# Reading a minibinder's interface with YbeY, one side chain at a time

The target was the endoribonuclease YbeY from Bradyrhizobium diazoefficiens.

Target sequence: MGADASAFSFRTKTMSHPNLPMTEVLVVADCWQREPDSEAVIQRAVAAAAESVDEDVAEAEVAVMLTDDAGIRTLNSNWRGIDKPTNVLSFPALQPEGEWKEGDAPRMLGDIAIAYETMRREADEEKKPFDHHLSHLAVHGFLHLIGYDHENDDDAEEMEALETQILAHLGIPDPYADRPGTH

Starting binder sequence: SPKLFDKLLSKVDDLSEEQYELLKYILFKLDIIAFALGKILTDEEMEEIFKSLVAYIRKNSIEEIKELYNEVKSIKSKKEYQKVLDILKKARQ

All structures and changes in binding described here came from computation, not from experiment.

## The binder's N-terminus and the target's N78 and W79

The first mutant carried F5I, in the binder's first helix, where phenylalanine had rested against the target's N78 and W79. It ranked about level with the starting sequence, which remained the parent. Isoleucine reached only W79, but the binder's L4 now met the target's N78, and its K3 met the target's R80. These neighbors may have made up for the missing ring.

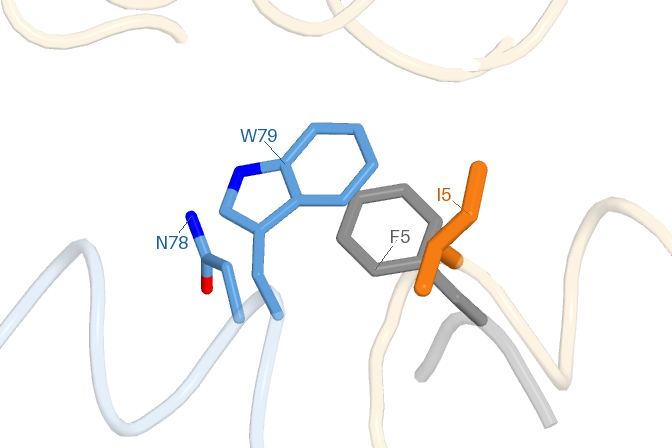
F5I beside the target's N78 and W79, with the old side chain in gray, the new one in orange and target residues in blue. Throughout, dashed lines are the polar contacts of just the one model drawn; some don't hold up in repeat predictions, and the text doesn't count them.

K3S shortened a lysine in the binder's opening loop that had only grazed the target's S77 and G81. The mutation was predicted to boost binding greatly, and this mutant became the parent sequence. Serine settled against the target's W79, while the binder's S1 and L4 gained hydrogen bonds to the target backbone at G81 and N78, respectively. A small side chain probably let the whole segment lie closer.

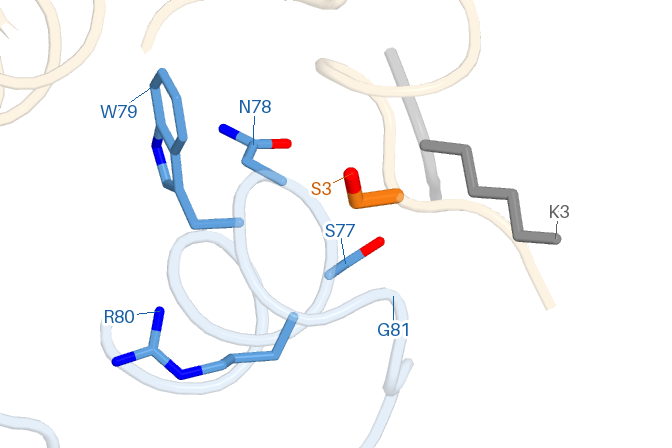
K3S with the target's S77 through G81.

S3Y replaced that serine, which lay against the target's W79, with a large aromatic residue. The modelled interaction got much weaker, so serine stayed. Tyrosine leaned on the target's G81 instead, and hydrogen bonds from the binder's S1 and F5 to the target backbone disappeared. Like lysine, it seemed too bulky for the loop's close approach.

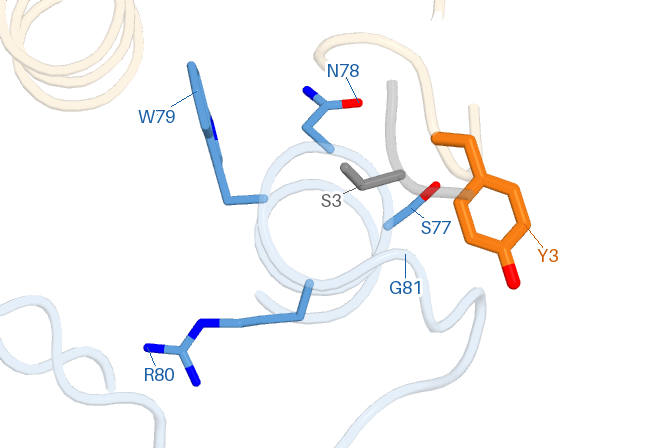
S3Y with the target's S77 through G81.

## Contacts around the target's W79 and L94

In the binder's third helix, M46D put an aspartate where methionine had touched the target's W79. This mutant ranked far worse than the parent sequence and was dropped. Aspartate only brushed the target's N78, and the binder's L4 and F5 lost their backbone hydrogen bonds to that residue, although its S3 gained one. A short, charged group was probably a poor cover for tryptophan, and the disturbance appeared to spread to the N-terminus.

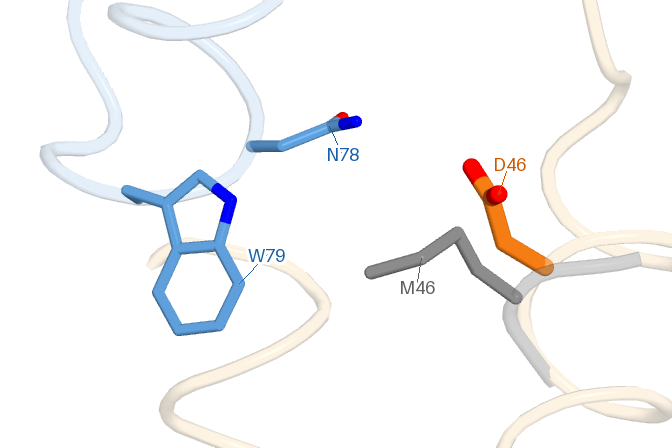
M46D near the target's N78 and W79.

Y69L altered the binder's fourth helix, where tyrosine had both pressed against the target's L94 and hydrogen-bonded to its backbone. The change was computed to be highly unfavorable and was not kept. Leucine made no lasting contact with the target, and the binder's Y25 shifted from the target's L94 to M108 and D111. Leucine likely lacked both the reach and the hydrogen-bonding group to hold this target loop.

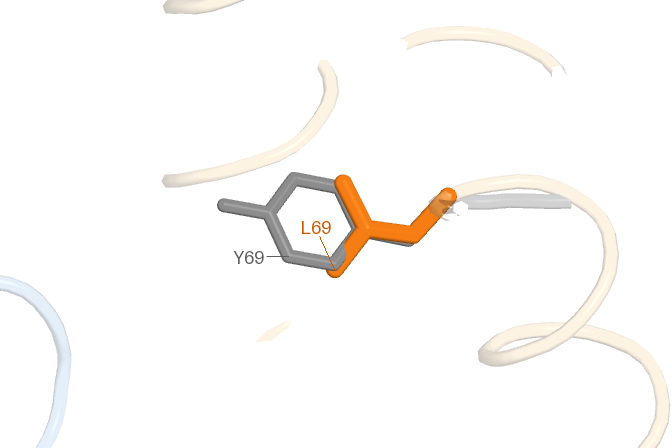
Y69L, with the old binder overlaid on the new pose and no target residue near enough to draw.

D31A trimmed an aspartate in the binder's second helix that had hydrogen-bonded to the target's N78 and W79 while lying against the tryptophan. Predicted binding diminished sharply, and aspartate was retained. Alanine scarcely reached W79, and the binder's S1 lost its bond to the target's G81. A carboxylate can accept hydrogen bonds from asparagine and tryptophan, whereas a methyl group cannot, which plausibly explained the cost.

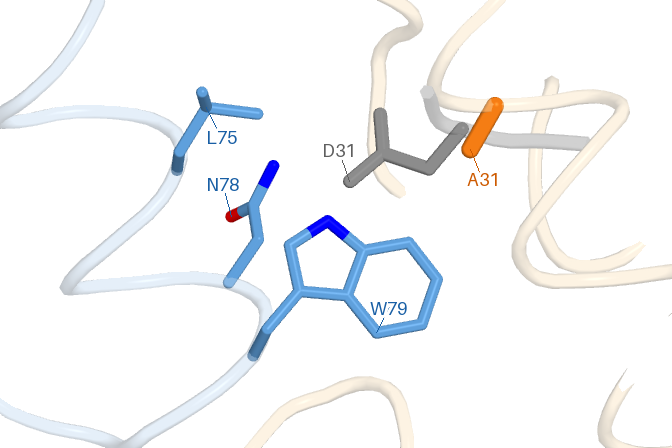
D31A among the target's L75, N78 and W79.

Y69F removed only the hydroxyl from the binder tyrosine that held the target's L94. The mutant ranked worse, leaving the parent sequence unchanged. Despite its ring, phenylalanine found no stable contact, and the binder's Y25 again let go of L94. A new salt bridge between the binder's K73 and the target's E61 did not make up the difference. Together with Y69L, this suggested that the hydroxyl's hydrogen bond helped position the target loop.

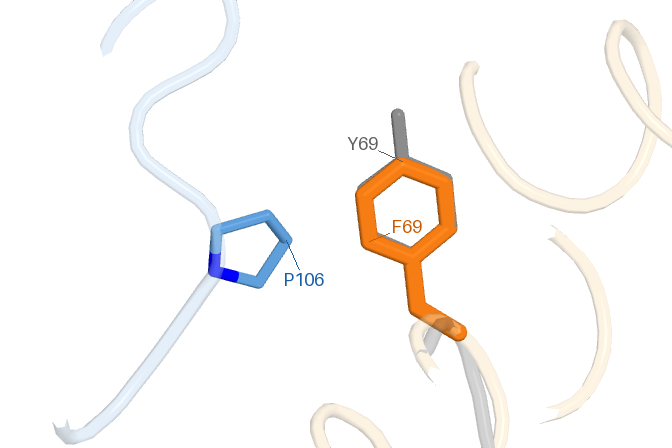
Y69F and the target's P106, with the old binder overlaid on the new pose.

## The binder's second helix against the target's F91 and M65

F28M exchanged a ring for a flexible chain at a second-helix position touching the target's W79 and F91. The mutation was predicted to be helpful, and it joined K3S in the parent sequence. Methionine kept both aromatic partners, while the binder's I32 lost contact with the target's L75. The contacts alone did not explain the gain, though methionine may have fitted more comfortably against the rings.

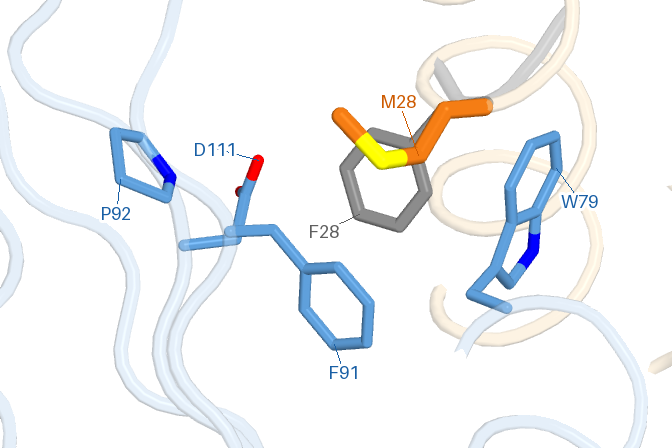
F28M with the target's W79, F91, P92 and D111.

M28R then introduced a positive charge where the binder's methionine met the target's W79 and F91. The modelled interaction was about as strong as before, and methionine stayed. Arginine preserved both contacts and added a hydrogen bond to the backbone of the target's P92. Its long stem probably stood in for methionine, with the new bond perhaps offset by the cost of partly burying a charge.

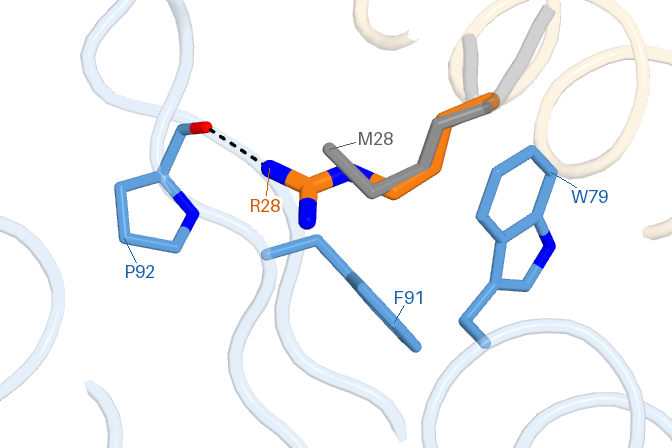
M28R with the target's W79, F91 and P92.

Farther along the binder helix, A36K lengthened an alanine that sat against the target's M65. This was computed to be neutral and was not carried forward. Lysine kept that contact, reached the target's L26 and formed a salt bridge with its D111. The binder's K29 already paired with D111, so another positive charge may have had little to add.

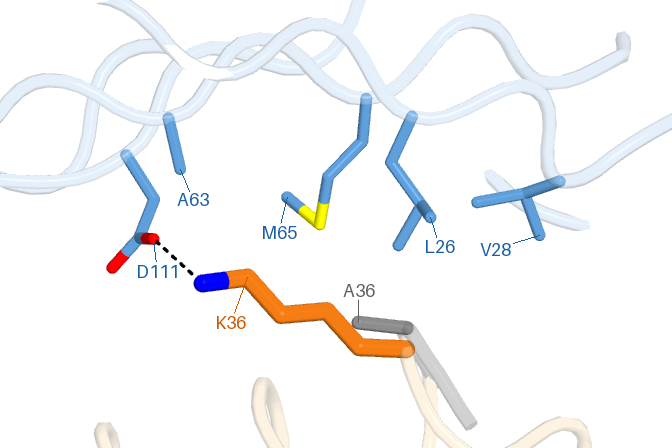
A36K facing the target's L26, V28, A63, M65 and D111.

## The rim and the hydrophobic patch

D43M, in the binder's third helix, replaced an aspartate that had only skimmed the target's N78. The ranking hardly moved, and the parent sequence stood. Methionine made no consistent contact, suggesting that this position lay too far out for a hydrophobic side chain to find a partner.

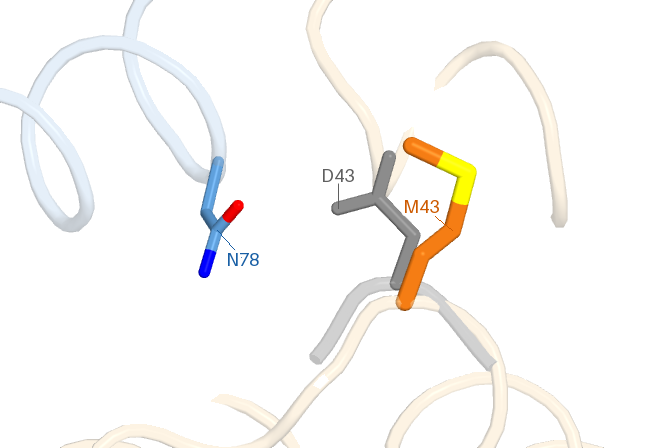
D43M and the target's N78.

F35I changed a binder phenylalanine that spanned the target's V28, M65, T67, G71 and L75. It was predicted to be harmless, but brought no advantage and was not adopted. Isoleucine gave up V28 and T67 and picked up the target's T74, while the binder's I32 and I40 gained contacts with the target's L75 and A70, respectively. This largely nonpolar patch apparently accepted more than one packing arrangement.

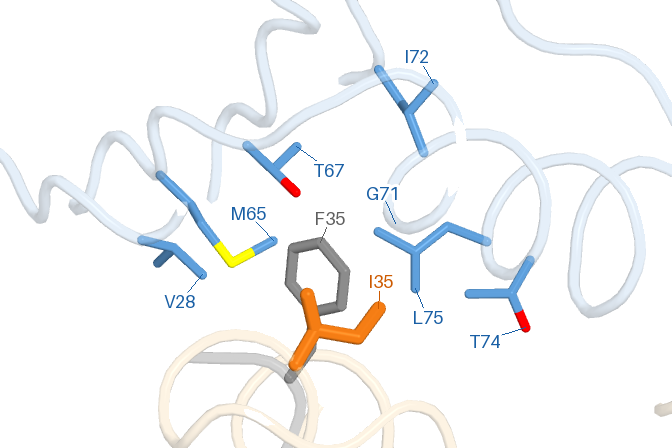
F35I against the target's V28, M65, T67, G71, I72, T74 and L75.

## Along the binder's second helix

E21I swapped a binder glutamate lying against the target's L94 for a branched hydrophobic residue. The mutant ranked alongside the parent sequence, which kept its glutamate. Isoleucine touched the same leucine and nothing new. The carbon portion of glutamate may already have supplied what this contact needed.

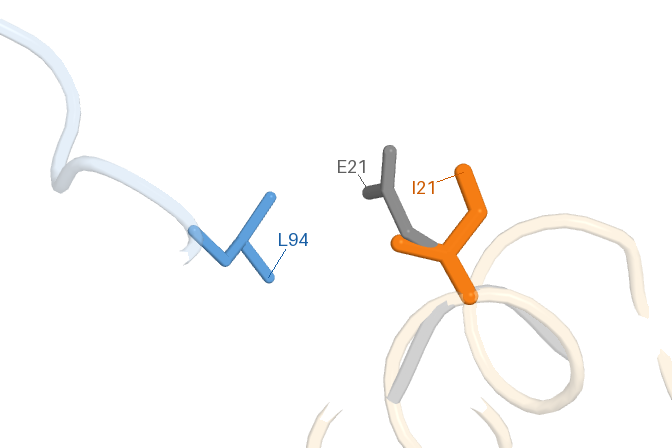
E21I beside the target's L94.

D31I placed a nonpolar side chain of similar size where the binder's aspartate had hydrogen-bonded to the target's N78 and W79. The modelled interaction got weaker, and the mutation was discarded. Isoleucine had no steady partner, the binder's L4 lost its backbone bond to the target's N78, and the binder's L27 came away from W79. With alanine also unfavorable, aspartate's hydrogen bonding seemed to matter more than its bulk.

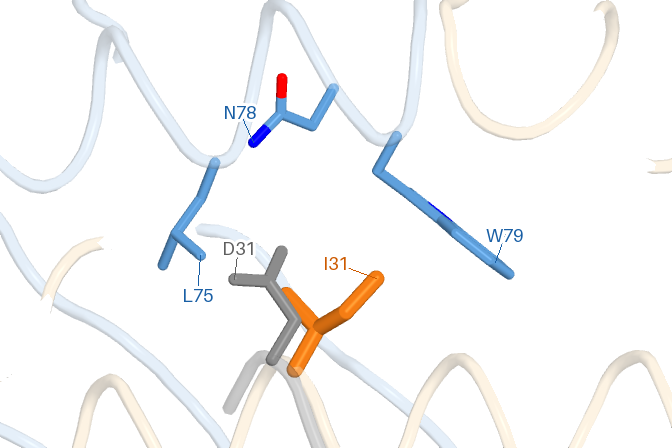
D31I among the target's L75, N78 and W79.

A36M gave the binder a long, uncharged side chain in place of the alanine touching the target's M65. Predicted binding was essentially unchanged, so alanine remained. Methionine contacted the target's M65 and D111. As with lysine, there appeared to be room for a longer residue but little reward for filling it.

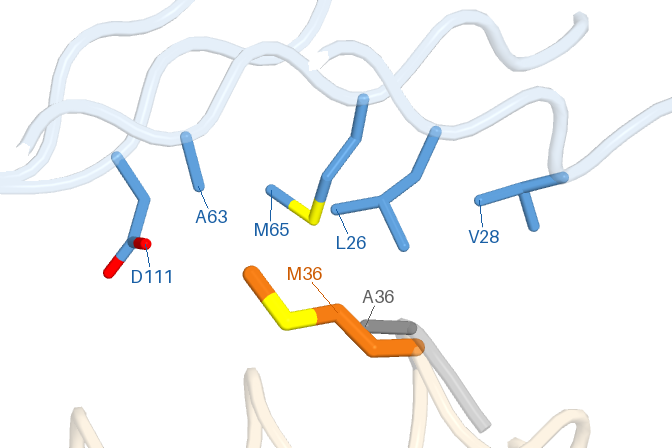
A36M facing the target's L26, V28, A63, M65 and D111.

## What YbeY wants from a binder

The best design combined K3S and F28M. It ranked far better than the start, and its interface was predicted with confidence.

Final binder sequence: SPSLFDKLLSKVDDLSEEQYELLKYILMKLDIIAFALGKILTDEEMEEIFKSLVAYIRKNSIEEIKELYNEVKSIKSKKEYQKVLDILKKARQ

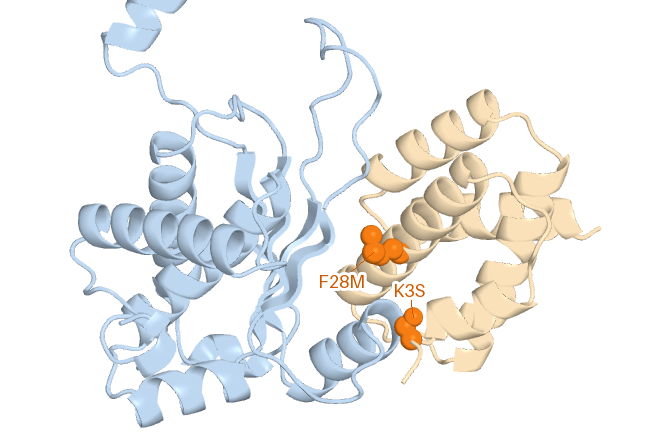
The whole final complex, with the target in pale blue, the binder in pale orange and side chains that differ from the start as orange spheres.

The predictions favored a binder that closely surrounded the target's N78 and W79. On the binder, that meant a small serine at position 3, backbone hydrogen bonds from positions 4 and 5, a hydrogen-bonding aspartate at 31 and a hydrophobic methionine at 46. At binder position 28, flexible methionine or arginine suited the target's W79 and F91, with methionine outranking phenylalanine. The other apparent anchor was the binder's Y69, whose hydroxyl reached the backbone of the target's L94.

The patch around the target's M65 and L75 accepted either phenylalanine or isoleucine at binder position 35. Binder positions 5, 21, 36 and 43 tolerated the substitutions tried, and added contacts at 36 earned no better ranking. The predictions disfavored bulk at binder position 3, nonpolar replacements at 31, a short acidic residue at 46 and loss of the tyrosine hydroxyl at 69.